# Mutating a nanobody against a ribonuclease HI-related protein

Target, a ribonuclease HI-related protein from Desulfitobacteriaceae: MDFEVYTDGSYINGRYSYGYAFIKDEQVVLESKGVGADLEAAKMRNVAGEIAAVQHAVERAKTMGVRICIYHDYSGISEWVNGNWQAKNKFTQAYVSYMRENHDYYELKKVTGHSGNRFNDYVDRLAKEALGIKP

Starting nanobody (VHH): QVQLVESGGGLVQAGGSLRLSCAASGSEYPLQVAGWYRQAPGKQRELVAAIFANGITKYADSVKGRFTLSRDNAKNTVYLQMNSLKPEDTAVYYCNVFDRSDYWGQGTQVTVSS

Computed backbone of the complex, before any changes:
Amino acid sequence: MDFEVYTDGSYINGRYSYGYAFIKDEQVVLESKGVGADLEAAKMRNVAGEIAAVQHAVERAKTMGVRICIYHDYSGISEWVNGNWQAKNKFTQAYVSYMRENHDYYELKKVTGHSGNRFNDYVDRLAKEALGIKP
Amino acid sequence: QVQLVESGGGLVQAGGSLRLSCAASGSEYPLQVAGWYRQAPGKQRELVAAIFANGITKYADSVKGRFTLSRDNAKNTVYLQMNSLKPEDTAVYYCNVFDRSDYWGQGTQVTVSS
Repeated sequence: MDFEVYTDGSYINGRYSYGYAFIKDEQVVLESKGVGADLEAAKMRNVAGEIAAVQHAVERAKTMGVRICIYHDYSGISEWVNGNWQAKNKFTQAYVSYMRENHDYYELKKVTGHSGNRFNDYVDRLAKEALGIKP
Repeated sequence: QVQLVESGGGLVQAGGSLRLSCAASGSEYPLQVAGWYRQAPGKQRELVAAIFANGITKYADSVKGRFTLSRDNAKNTVYLQMNSLKPEDTAVYYCNVFDRSDYWGQGTQVTVSS
């Protein structure tokens, strides 16, 4: 594994966002945030943001030719990909297809939320900032 | 918005050297990642070398030991020193910087003749 990655999503007033951070040696070395554009995905609220954060992180890893360990706190992130949950809408189906096609670039690890990990707090703030929510 | 100016490409004989430069402007923050990618005709774009703000570097296996990436923070410029060039290094080389979003240069042709 080249980097540890933390991801989070956020949602307010019909808009969703994502944030992610790549970690090396206990330091944030790369981060990003943004607002999702898919109106149908916005119906999934902050889950849409969590999916977007994971996909954007994997695309970043693919672009750089590195392998990442993604720490996430929503079971669907892994359960859809491994087939334990059925992906029934276009957004989750696209997510599953993307993740399976790019499986060489990542591992997924589910963590309980904000258990004192400052990087979880960091990416939560990134996702909220993308929506204009002040810390 | 970040703007990139690439230079240094050209035609060179196998075994020769070239130095690519990429000057970045318009950044509000230090660049998070900068480097080069290349694309040969009919092939997908691939990473050549990247340098992170903290100085960590990554090289494609095909260029390790031959190419050296460096950065001049005062000029917001990254350099790729390419030594021992081979015909298979022939490609369009793209400067890439990542500062929360990707920014790409227009590309510079490197042609290595046998």

The site spans target strands, including F3, K24 and V29 to S32, a helix bearing R60, T63 and M64, and nearby loops. Numbering is sequential along each chain rather than by an antibody scheme. All structures and binding changes here are computed predictions, not experimental observations.

At the start, binder V33, F52 and F98 cover a hydrophobic patch formed by target F3, V29, L30 and M64. Binder Q32 and Y37 hydrogen-bond to the target backbone, while binder K58, R100 and D102 form salt bridges with target D2, E31 and R60, respectively. Each candidate is made from, and compared with, the parent sequence, meaning the best binder so far.

## Candidate 1: F98A

With F98A, computed binding goes down sharply. The CDR3 phenylalanine rests against target L30 and R60, whereas the alanine variant cannot be placed reliably. A methyl group probably cannot fill the space the ring leaves.

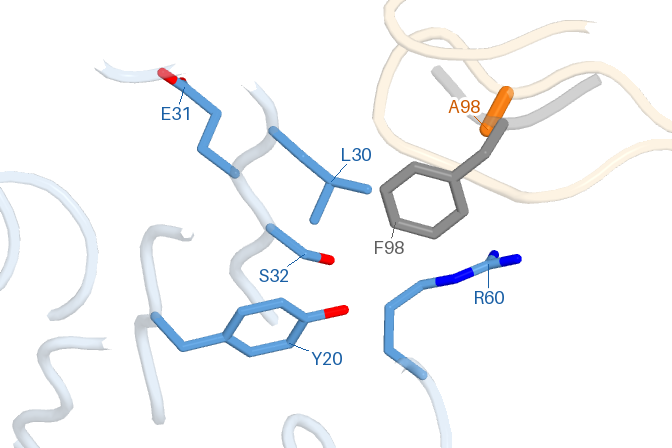
F98A laid onto the parent's pose, with the old side chain gray, the new one orange, and target residues, including L30 and R60, blue. The close-ups each come from a single predicted structure, whose polar contacts are dashed; the text follows the consensus of the predictions, so the two can differ.

## Candidate 2: Q32A/R100K

Q32A/R100K ranks far worse. In the parent, Q32 in CDR1 hydrogen-bonds to the backbone of target E31, and R100 in CDR3 pairs with that residue's carboxylate. Alanine removes the amide, while lysine keeps the charge in a different shape. No dependable complex emerges, and the two effects cannot be separated.

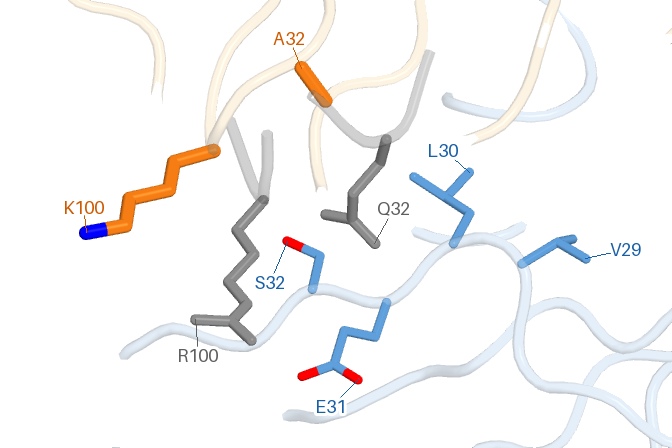
Q32A/R100K beside target V29, L30, E31 and S32.

## Candidate 3: N54T

N54T is predicted to improve binding. The CDR2 asparagine only grazes target Q27 and V29. Threonine settles against V29, and binder F52 gains contact with target L30. Threonine's methyl group plausibly suits the valine better than a polar amide does. N54T joins the parent sequence.

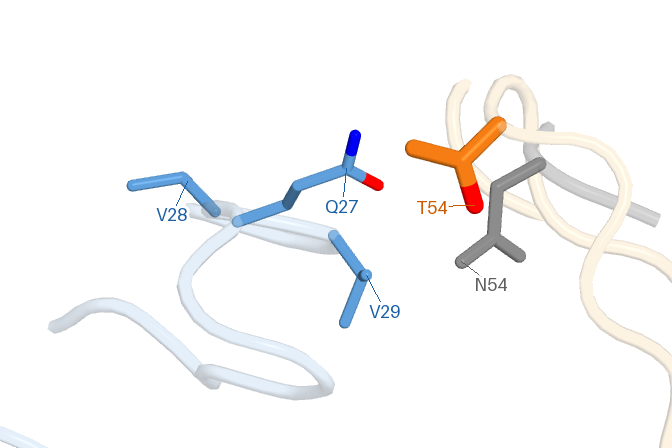
N54T beside target Q27, V28 and V29.

## Candidate 4: F52Y/T54V/I56L/F98L

F52Y/T54V/I56L/F98L underperforms badly in silico. It alters both of the binder's rings on the hydrophobic patch, along with the CDR2 residues touching target V29 and K24. The mutations look conservative, yet the model finds no convincing arrangement, and none can be blamed individually.

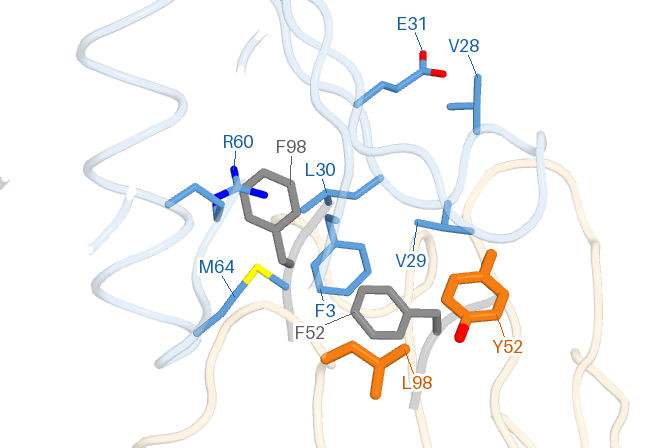
F52Y and F98L with target F3, V29, L30, R60 and M64.

## Candidate 5: A53S

A53S leaves computed binding about the same. The CDR2 alanine has no lasting target contact, and serine merely brushes target V29, so the hydroxyl appears to add little. The parent sequence keeps alanine.

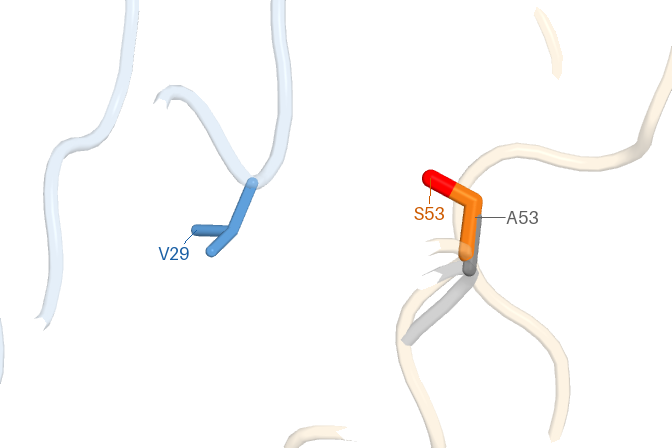
A53S near target V29.

## Candidate 6: Q32M/F52I/I56W/F98Y

By the model, Q32M/F52I/I56W/F98Y is much less likely to bind. The binder loses the amide that bonds to target E31 and one ring on the hydrophobic patch. It also adds bulk where it met target K24 and a hydroxyl where it met target L30 and R60. Without a trustworthy pose, the cause remains open.

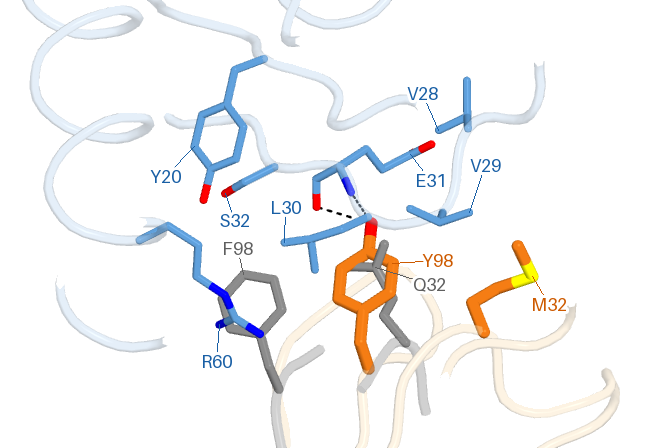
Q32M and F98Y with target L30, E31 and R60.

## Candidate 7: F52Y/F98R

F52Y/F98R is predicted to impair binding severely. Both parent phenylalanines touch target L30, and the variant has no reliable placement. Arginine might be repelled by target R60, and the tyrosine hydroxyl might be costly to bury, but neither mutation is isolated here.

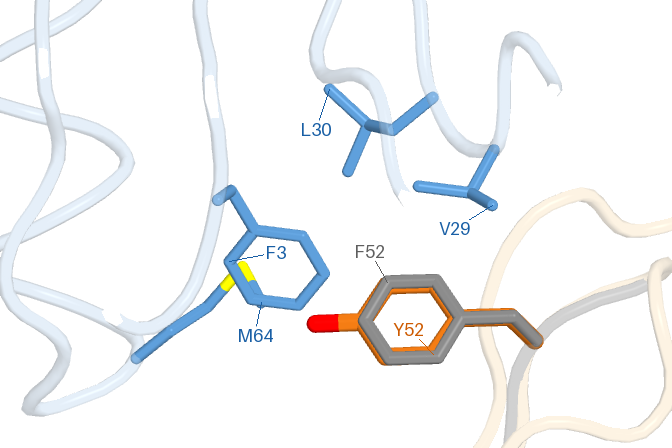
F52Y laid onto the parent's pose, with target F3, V29, L30 and M64.

## Candidate 8: D102F

Computed binding drops steeply with D102F. The CDR3 aspartate's salt bridge to target R60 gives way to a ring lying against R60 and T63 of the target. Binder Y37 and K58 gain contacts, while binder Q32 loses its packing against target E31. The added contact apparently cannot make up for the lost charge pair.

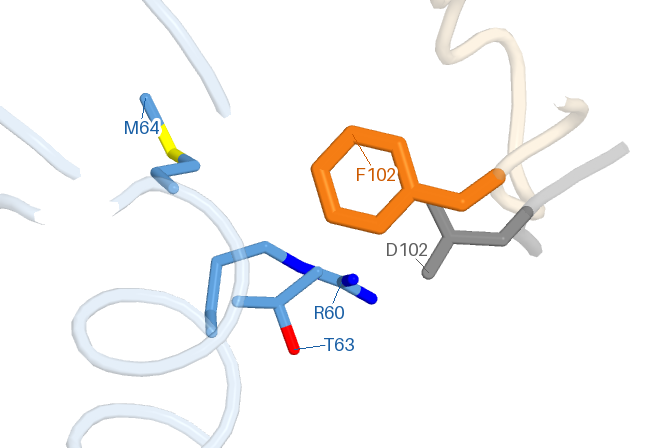
D102F beside target R60, T63 and M64.

## Candidate 9: V33F/S101D

V33F/S101D outperforms the parent sequence in silico. In CDR1, valine touches target L30, whereas phenylalanine reaches target M64. Position 101 in CDR3 makes no persistent contact either way.

Neighbouring contacts rearrange. Binder Q32 moves its packing from target E31 to L30, which binder F52 leaves, and binder K58 trades its salt bridge with target D2 for packing and a backbone hydrogen bond at target G65. The ring against methionine is a plausible source of the gain, though the pair does not establish that. Both mutations carry forward.

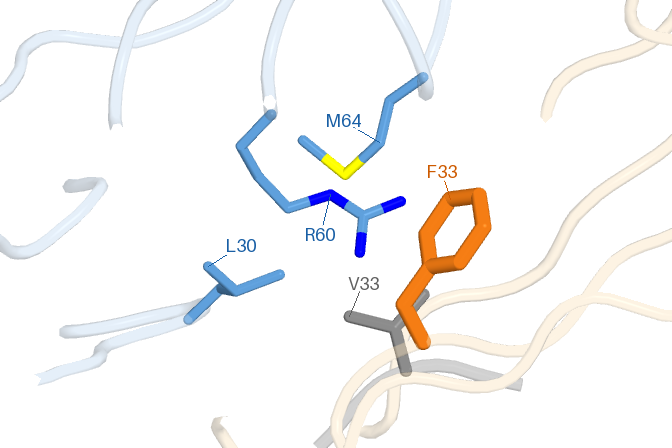
V33F with target L30, R60 and M64.

## Candidate 10: Q32F/K58W

Q32F/K58W ranks much worse than its parent. Phenylalanine loses the glutamine's contacts with target L30 and the E31 backbone. Tryptophan, in CDR2, gives up the bond to target G65 and lies against target D2, F3 and V66. The binder shifts, separating its Y37 from target T63 and its F52 from target M64. The missing hydrogen bonds or the extra bulk could be responsible.

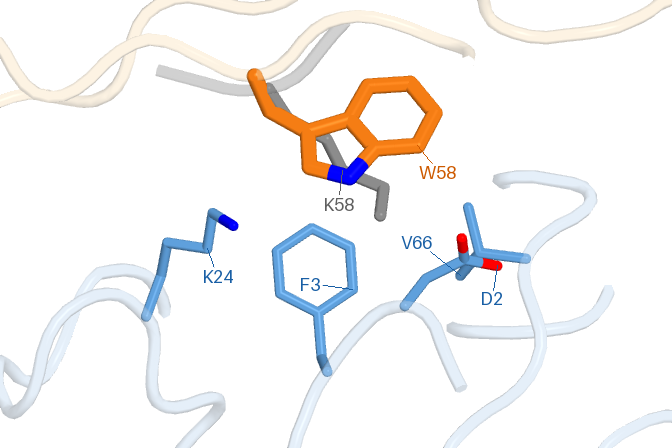
K58W with target D2, F3, K24 and V66, the parent binder laid onto the new pose.

## Candidate 11: K58M

With K58M, computed binding goes up. Lysine touches target G65 and V66 and bonds to the G65 backbone, while methionine nestles against target F3 and V66. Binder Y37 moves from target T63 to M64, binder F52 regains target L30, and binder N96 loses a hydrogen bond to target R60. With the lysine's salt bridge already gone, a flexible nonpolar chain seems the better match. K58M enters the parent sequence.

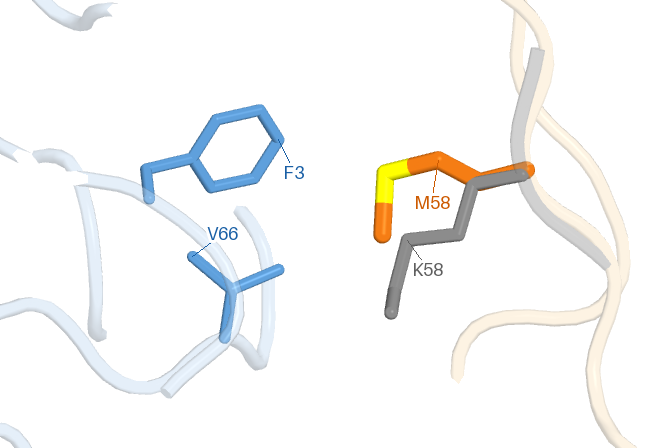
K58M with target F3 and V66, the parent binder laid onto the new pose.

## Candidate 12: R100T

R100T ranks about level with the parent sequence. The arginine that initially paired with target E31 no longer holds a steady contact, and threonine makes none either, which may explain the indifference. The binder keeps R100.

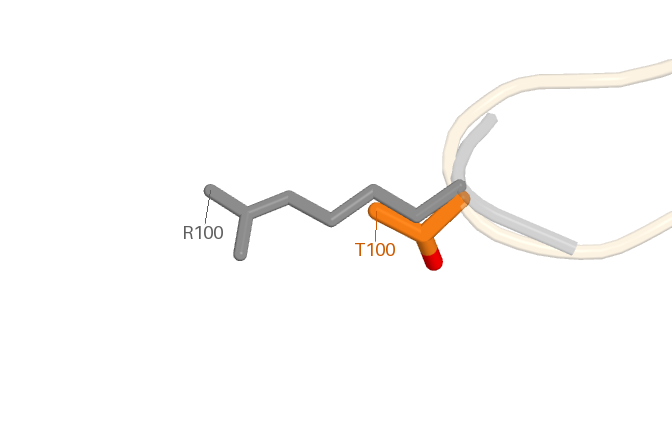
R100T, with no target residue near enough to draw.

## Candidate 13: F52L/M58Q/F98G/D102E

The model makes F52L/M58Q/F98G/D102E far less likely to bind. Two rings disappear from the hydrophobic patch, a polar amide replaces the methionine at target F3 and V66, and the acid facing target R60 lengthens. Lost packing is a reasonable suspect, but the complex is too uncertain to tell.

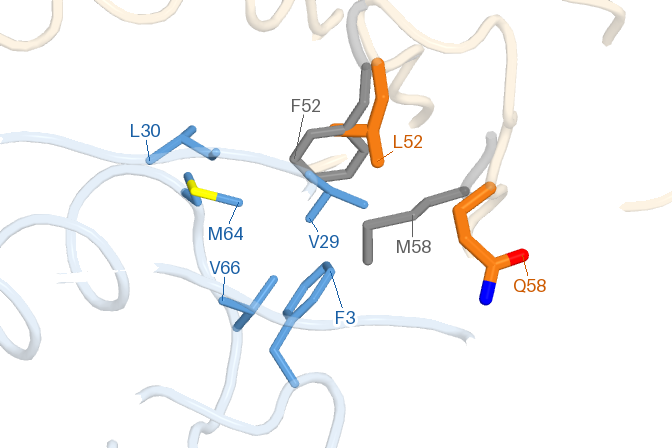
F52L and M58Q laid onto the parent's pose, with target F3, V29, L30, M64 and V66.

## Candidate 14: A34T/F52W/A53S/I56L

A34T/F52W/A53S/I56L ranks better. Tryptophan covers the same target residues as phenylalanine (F3, V29, L30 and M64) with a larger ring system. Leucine keeps target K24 and exchanges target Q27 for F3. Binder position 34 in CDR1 still has no steady contact, and binder S53, neutral in candidate 5, only skims target V29. Fuller hydrophobic coverage may explain the gain, but credit belongs to the set, and all four are kept.

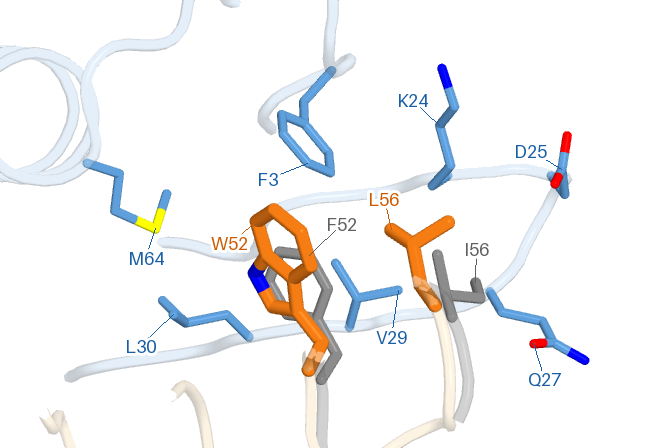
F52W and I56L with target F3, K24, Q27, V29, L30 and M64.

## Candidate 15: N96P

N96P sends computed binding far down. The asparagine at the base of CDR3 has only glancing contact with target R60 and T63, yet the variant yields no credible pose. Contacts do not explain this, though proline may distort the backbone supporting the loop.

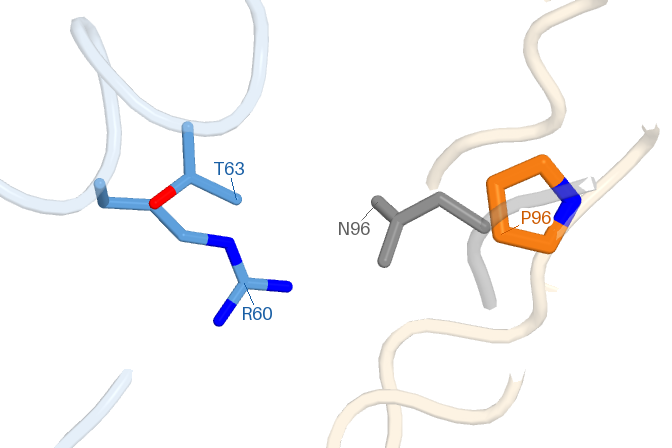
N96P near target R60 and T63.

## Candidate 16: W52L/F98Y

In silico, W52L/F98Y underperforms by a wide margin. Leucine retains target F3 and V29 but loses L30 and M64, while tyrosine preserves the contacts with target L30 and R60. Binder L56 and M58 also lose target F3 and V66, respectively. This suggests poorer CDR2 packing, although a penalty from the hydroxyl cannot be excluded.

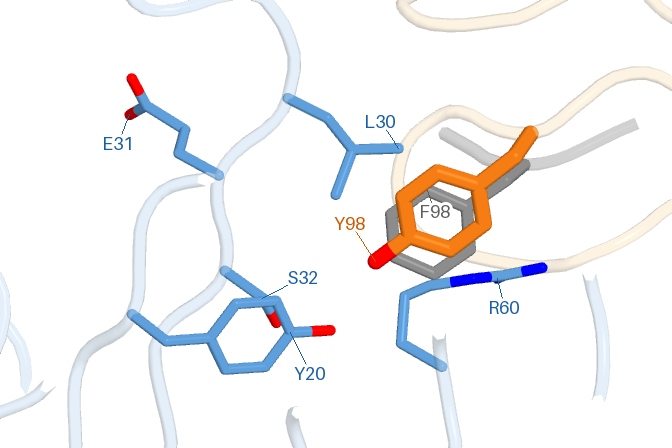
F98Y with target Y20, L30 and R60.

## The resulting design

Candidate 14 is the best overall. It carries V33F/A34T/F52W/A53S/N54T/I56L/K58M/S101D, ranks far better than the start, and has a confidently predicted interface.

Final sequence: QVQLVESGGGLVQAGGSLRLSCAASGSEYPLQFTGWYRQAPGKQRELVAAIWSTGLTMYADSVKGRFTLSRDNAKNTVYLQMNSLKPEDTAVYYCNVFDRDDYWGQGTQVTVSS

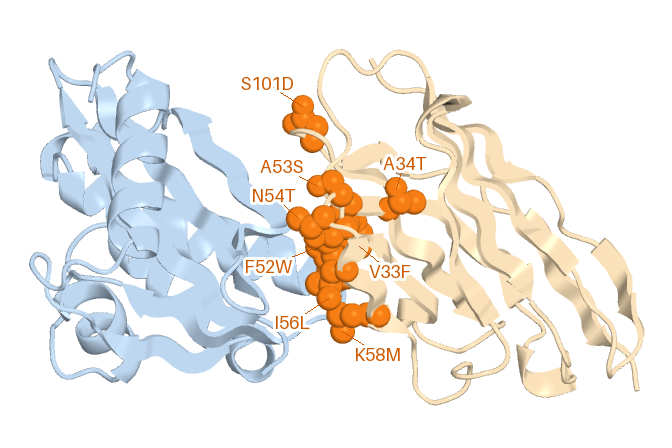
The whole final complex, with the target pale blue, the binder pale orange and the side chains that differ from the start as orange spheres.

## What this target wants

The predictions favor broad nonpolar coverage of target F3, V29, L30, M64 and V66. Aromatic binder residues sit at the centre, with F98 supported by a single mutation, and W52 and F33 arriving within improved combinations. Around them, binder T54 and M58 each improve computed binding alone, probably through modest nonpolar packing, and binder L56 spans target F3 and K24.

The favored polar contacts are binder D102 against target R60, and hydrogen bonds from binder Q32 and Y37 to the target backbone, although those two residues are never tested alone. The binder tolerates A53S and, once its arginine is disengaged, R100T.

The predictions argue against shrinking binder F98 to alanine, swapping D102's charge for a ring, or putting proline at position 96. Every combination that replaces binder Q32 or F98, or makes position 52 aliphatic, also ranks far worse.